Shaping a minibinder against shikimate kinase

The target is a Eubacteriales shikimate kinase, an enzyme in the pathway that makes aromatic amino acids. The site spans several helices and loops, mixing hydrophobic patches with charged side chains.

Target sequence: MKLILIGLMGSGKTTIGKELSIKLGYKFIDMDDEIEKSEGMTIVEIFEKYGEKKFRDLETDLLKKIILQDDVIISTGGGIIKEKINRELLKEQENVIFLDGNITTLINHLSFECEKRPLLKNTDDLYKKIEELLKERYEKYKESSRIKIDINNKNINEVVSQILVYTR

Starting binder, 69 residues with three helices: MMDWRRVKDPRLRRSVRAALRLTLRRRRAGLTGSGSGQVAEVFFRRLAEAVRAGNEEFAAALVRAWLQA

Here is the predicted structure of the unmutated complex.
Amino acid sequence: MKLILIGLMGSGKTTIGKELSIKLGYKFIDMDDEIEKSEGMTIVEIFEKYGEKKFRDLETDLLKKIILQDDVIISTGGGIIKEKINRELLKEQENVIFLDGNITTLINHLSFECEKRPLLKNTDDLYKKIEELLKERYEKYKESSRIKIDINNKNINEVVSQILVYTR
Amino acid sequence: MMDWRRVKDPRLRRSVRAALRLTLRRRRAGLTGSGSGQVAEVFFRRLAEAVRAGNEEFAAALVRAWLQA
């Protein structure tokens, strides 16, 4: 069995994926980390030096390889659903899990993940832009997944437990 | 102006430097006024604030958000 996690920044794909890996005894793959390792540079450096198209090609090439594996948990980049070919590949998979958080949850995870102190005085501009991004991409996440998990007001263990119920 | 050199983590420092360079390039090309360009500008401004504050965990999160724009 393979589990593929999709969702926007702040949805907890890597954290939840690592916990799933521990509980299932599966290999954990973070696609962004794998691309950075194979290219010897960060994703932002790839964008800056070679352009977004180069990164999207690397992402698609990796996705084609890792969907052939079994007993694996895959954390994807938030932009995995931007390319139509990736959405088509994801639709063919049984256990693509959309980690669905509202904008408040996503911002809180981005700005306060470890502490309760405000990291920024005012997040209205961030809220508005994340809202625009989520509106743009929500249907693409939904169409690319078989399982949608509401992450709002849940800790990591609650989200992981719910995923394990759906994937048994 | 963002001072990427003060970032202590070497991988994050490289990402912040590249984000600055790419943002400046987009601005010169007039690519900041539409959709994803506007989102990238907001995330970059917040990234600059996180770097000035020395908050590298939040800066890393904002780099990932910037990439999704």

The structures and binding effects described here are all computed, not measured. Each round makes substitutions in the binder and ranks the variant against the baseline, the best design so far.

Q: Binder G35, in helix 2, has no stable contact with the target. Does G35->P favour binding or disfavour it?

A: Favours it, by prediction, and the variant becomes the baseline. The binder shifts, and P35 rests against target E132 and L133. Proline probably helps by adding nonpolar surface and stiffening the backbone.

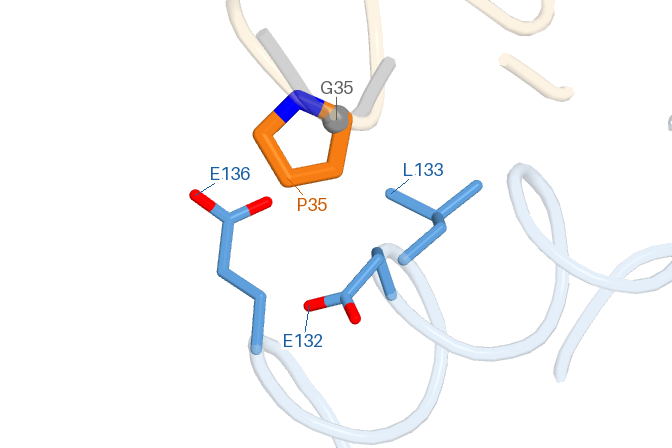
G35->P near target E132, L133 and E136, with the old binder overlaid on the new pose (old side chain gray, new orange, target residues blue). Throughout, dashed lines are the polar contacts of just the one model drawn; the description keeps to bonds found in a majority of the models.

Q: Binder R46, in helix 2, forms a salt bridge with target D124 and lies against the like-charged K121. Does R46->G strengthen or weaken the complex?

A: Weakens it in the model, so R46 stays. Glycine only grazes target L119 and L120. Losing the long side chain and loosening the helix may both contribute.

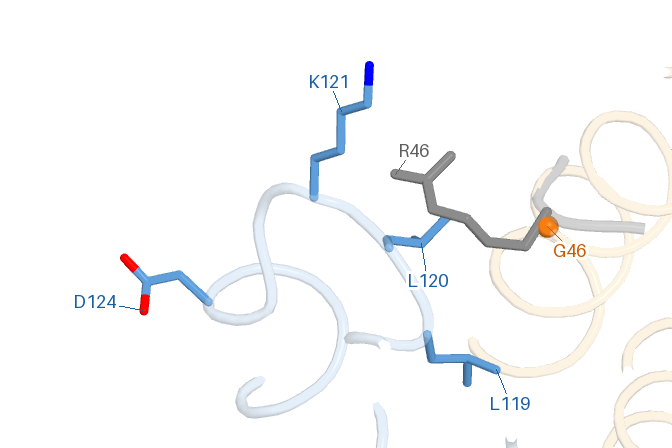
R46->G beside target L119, L120, K121 and D124.

Q: Binder A18, in helix 1, nestles against target V44, E45 and E48. Does the A18->M variant bind more tightly than the baseline?

A: No, it is predicted to bind far less tightly, and A18 stays. The binder cannot be placed reliably, which suggests that methionine is too large for this space.

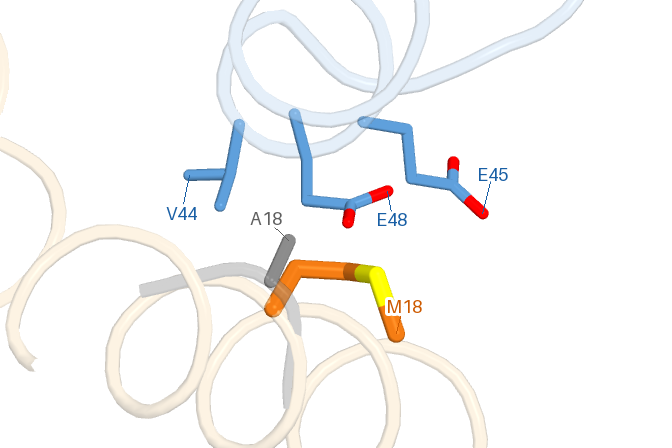
A18->M beside target V44, E45 and E48.

Q: Binder R45, in helix 2, pairs with target D124 and sits near the positive K129. Does R45->L favour binding or disfavour it?

A: Disfavours it in the model, and the baseline holds. Leucine finds no lasting contact, the binder shifts, and its P35 leaves target E132 and L133. The salt bridge may have helped position the helix.

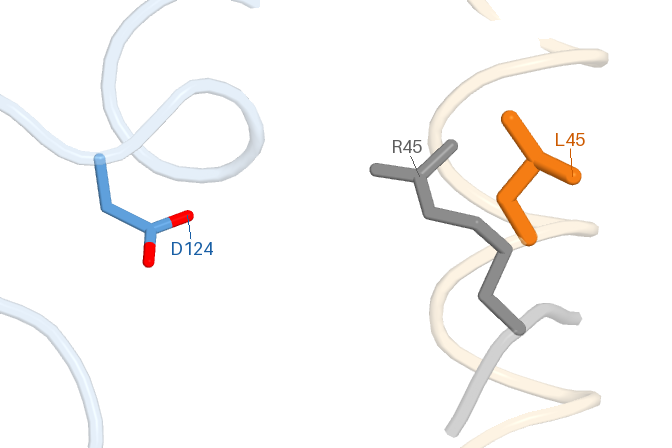
R45->L beside target D124.

Q: Binder F43, in helix 2, touches target M9 and L126, while binder L67, in helix 3, touches target I43 and V44. Does F43->L + L67->Y strengthen or weaken the complex?

A: Strengthens it, by prediction, and both substitutions carry forward. Binder L43 only brushes target L126. Y67 keeps the old packing and adds a hydrogen bond to target D32. Tyrosine plausibly suits a greasy patch with a polar edge, but neither substitution is tested alone.

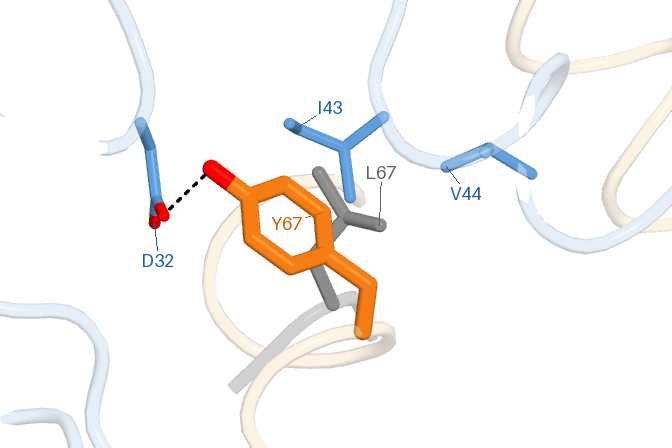
L67->Y beside target D32, I43 and V44.

Q: Binder R11, in helix 1, forms a salt bridge with target E36 and touches T42. Binder V42, in helix 2, meets target L126 and K129. Does R11->G + V42->L make binding tighter?

A: No, predicted binding is looser, and neither is kept. Binder L42 also reaches target D125, but G11 gives up the salt bridge. That loss may outweigh the extra packing, though the two effects cannot be separated.

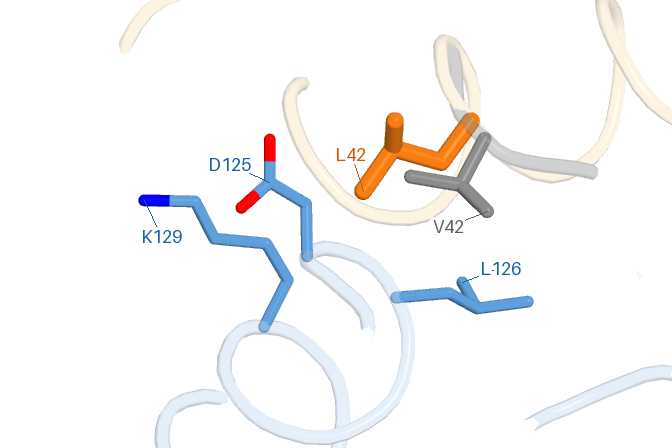
V42->L beside target D125, L126 and K129.

Q: Binder S15, in helix 1, hydrogen bonds to target T42 and touches V44. Binder N55, in a loop, skims target C114 and K116. Does S15->Y + N55->Q favour binding or disfavour it?

A: Strongly disfavours it in the model, so both are dropped. Y15 hydrogen bonds to target E36 and Q55 to target R117, yet binder R11, A18 and Y67 each lose an interaction. A bulky ring at position 15 may disturb the fit, although Q55 could share the blame.

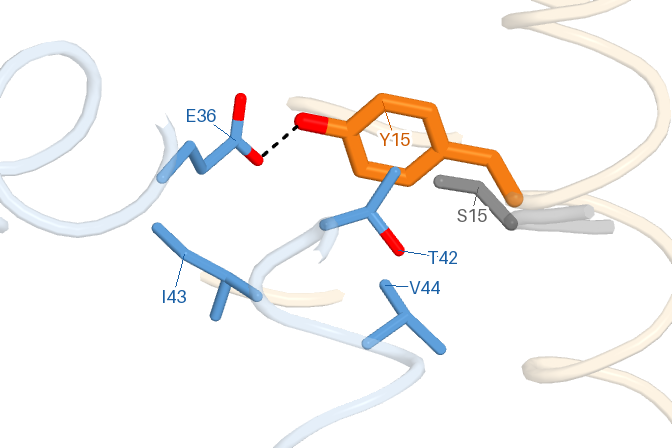
S15->Y beside target E36, T42, I43 and V44.

Q: Binder A19, in helix 1, hardly reaches target V44, and binder S36, in helix 2, hydrogen bonds to target R137. Does A19->S + S36->P strengthen or weaken the complex?

A: Weakens it greatly, by prediction, and the baseline stands. S19 remains marginal, but the binder adopts a different pose, with P36 against target F47. Proline removes the hydroxyl and constrains the backbone, a possible cause that this pair does not isolate.

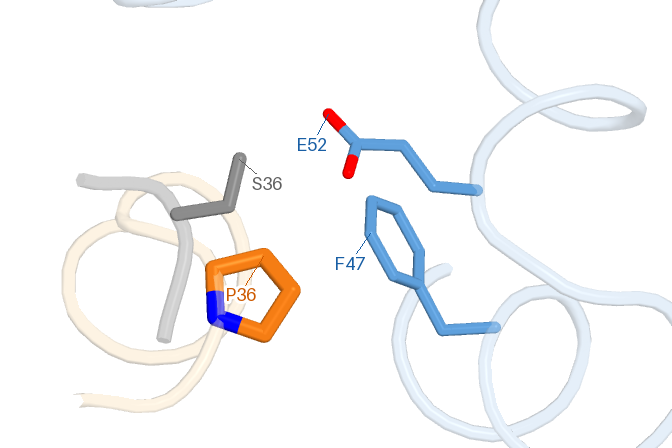
S36->P near target F47 and E52, with the old binder overlaid on the new pose.

Q: Binder L22, in helix 1, lies against target F47 and E48, while binder A61, in helix 3, just brushes target E113. Does the L22->Y + A61->V variant bind more tightly?

A: Yes, it is predicted to, and it becomes the baseline. Y22 keeps the same partners, and V61 settles against target L110 and E113. Binder A65 also gains target L110. Fuller packing is a likely explanation, with either substitution or both responsible.

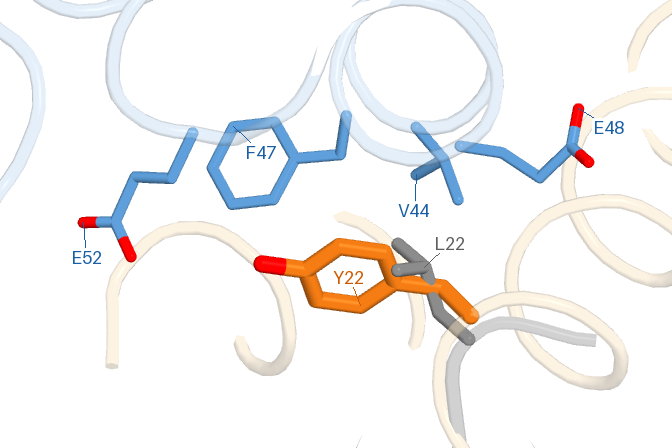
L22->Y beside target V44, F47, E48 and E52.

Q: Binder A40, in helix 2, makes no consistent target contact. Does A40->R favour binding or disfavour it?

A: Favours it in the model, and R40 joins the baseline. It forms a salt bridge with target E52, apparently worth more than any repulsion from target R56 and K82. Binder Y67 loses its hydrogen bond to target D32, so that bond seems dispensable.

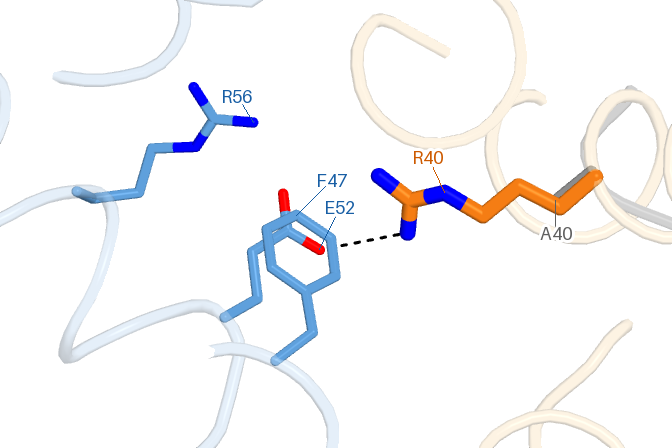
A40->R beside target F47, E52 and R56.

Q: Binder F58, in helix 3, leans on target C114 and E115. Does F58->D strengthen or weaken the complex?

A: Does neither to any clear degree in the prediction, so F58 stays. Aspartate still touches target C114 and hydrogen bonds to the backbone of E115. Contacts gained and lost elsewhere may roughly cancel.

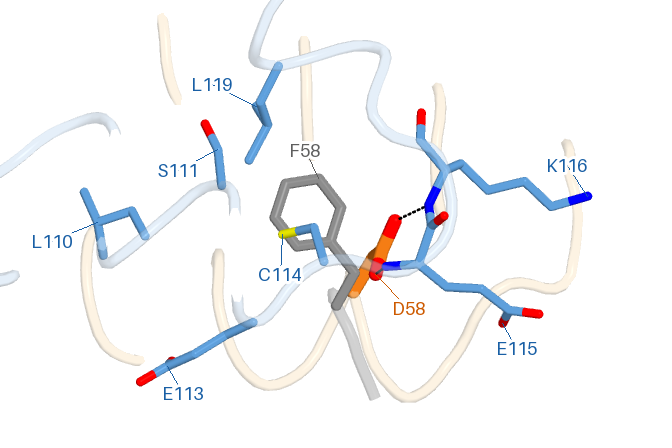
F58->D among target L110, C114, E115 and L119.

Q: Binder V39, in helix 2, sits against target K129, I130 and L133. Binder W66, in helix 3, covers target V44 and F47. Does V39->D + W66->A tighten binding?

A: No, predicted binding is far weaker, and neither is kept. D39 forms a salt bridge with target K129 but leaves I130 and L133, A66 has no stable contact, and the binder shifts. Stripping hydrophobic packing from both helices is the probable cost, with each one's share unknown.

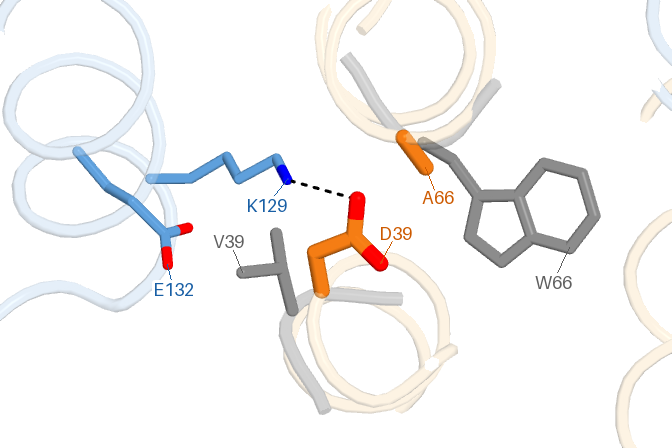
V39->D + W66->A with target K129 and E132, and the old binder overlaid on the new pose.

Q: Binder R26, in helix 1, has no lasting target contact, and binder R46 now rests on target L119. Does R26->Q + R46->V favour binding or disfavour it?

A: Heavily disfavours it in the model, and both arginines stay. No reliable pose emerges, so contacts cannot explain the result. A need for a long positive side chain at 46 would fit the glycine round, but R26 may matter too.

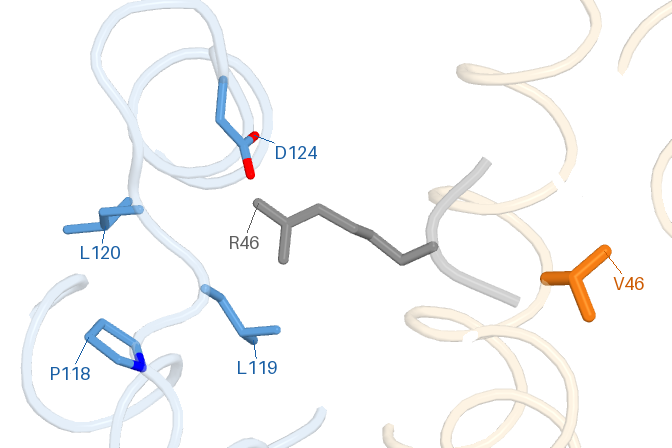
R46->V near target P118, L119, L120 and D124, with the variant overlaid on the earlier design's pose.

Q: Binder F58 still contacts target C114 and E115. Does F58->L strengthen or weaken the complex?

A: Neither, it seems: the prediction is about the same, and the baseline is unchanged. Leucine trades those partners for target L119, perhaps an even exchange.

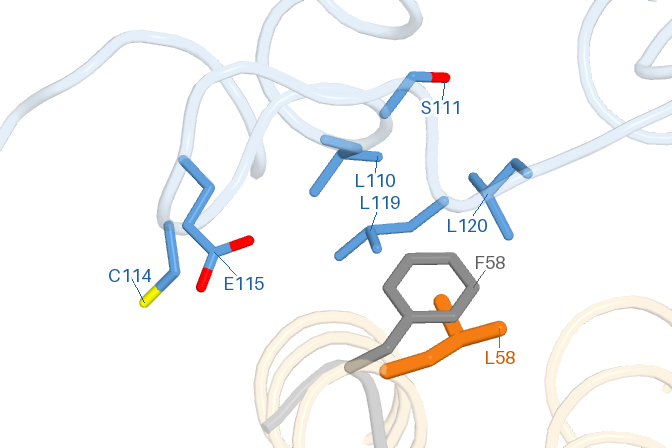
F58->L among target L110, C114, E115 and L119.

Q: Binder R46 touches target L119, and binder E57, in helix 3, touches target C114. Does the R46->E + E57->R variant bind more tightly?

A: No, far less tightly by prediction, and it is set aside. With no dependable pose, the cause is uncertain. Glutamate at 46 might be repelled by target D124, but the charge reversal at 57 could also contribute.

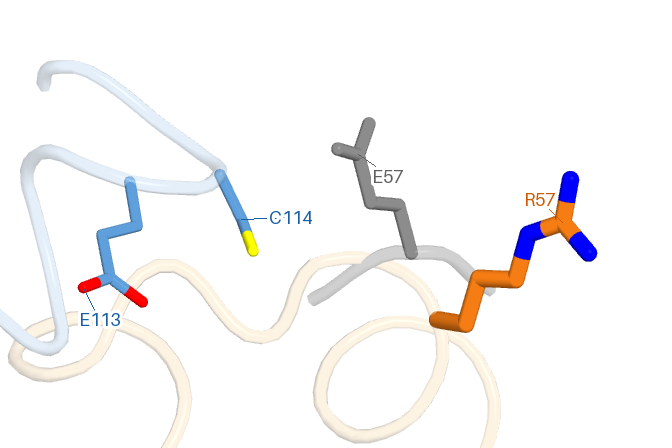
E57->R near target E113 and C114, with the variant overlaid on the earlier design's pose.

Q: Binder F58 has its ring against target C114 and E115. Does F58->R favour binding or disfavour it?

A: Neither appreciably, in the model, and F58 remains. Arginine keeps both contacts, reaches target L119 and forms a salt bridge with target E115. As acidic, aliphatic and basic replacements all fare alike, this position appears tolerant.

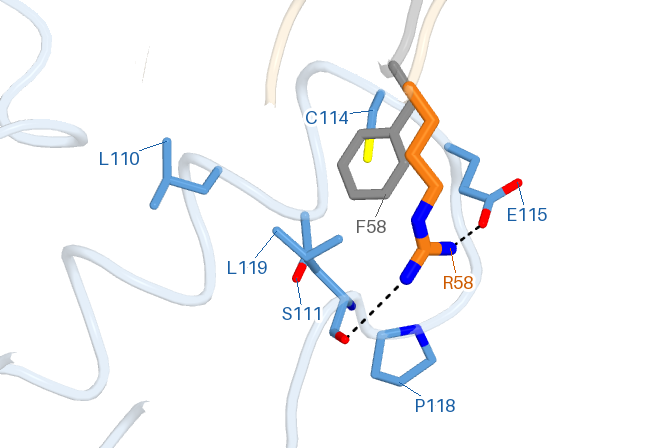
F58->R among target C114, E115, P118 and L119.

The best design overall carries G35->P + F43->L + L67->Y + L22->Y + A61->V + A40->R. It is predicted to bind far better than the start, with a confidently modelled interface.

Final sequence: MMDWRRVKDPRLRRSVRAALRYTLRRRRAGLTGSPSGQVREVLFRRLAEAVRAGNEEFAAVLVRAWYQA

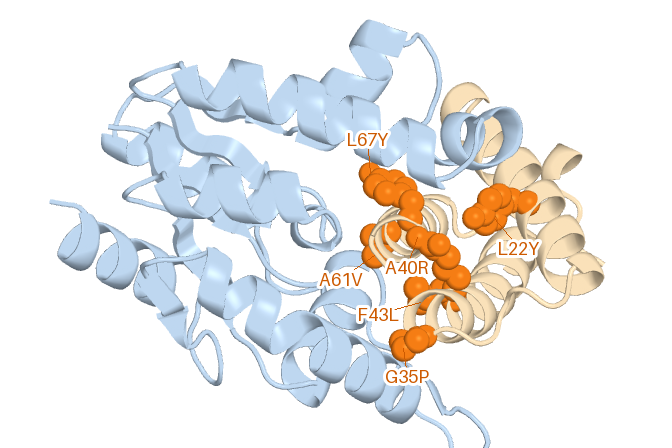
The final complex, with the target pale blue, the binder pale orange and side chains that differ from the start as orange spheres.

So what does this target want? On binder helix 1, the predictions favour designs with arginines at 11, 14, 21 and 25 facing target E36, E45 and E48, and small residues at 15 and 18 against target V44. The best design adds aromatics at 22, 66 and 67 around the target's I43, V44 and F47 patch.

On binder helix 2, the clearest predicted gains are proline at 35, against target L133, and arginine at 40, reaching target E52. Nonpolar binder residues at 39, 42 and 43 line the target's L126 to L133 stretch, while binder S36 hydrogen bonds to target R137. On helix 3, compact V61 and A65 meet target L110, Q68 hydrogen bonds to target K13, and position 58 accepts varied chemistry.

The predictions argue against bulk at binder position 18 and against removing the arginines at 45 and 46. On the weaker evidence of paired substitutions, they also discourage glycine at 11, a large ring at 15, proline at 36 and the loss of hydrophobic side chains at 39 and 66.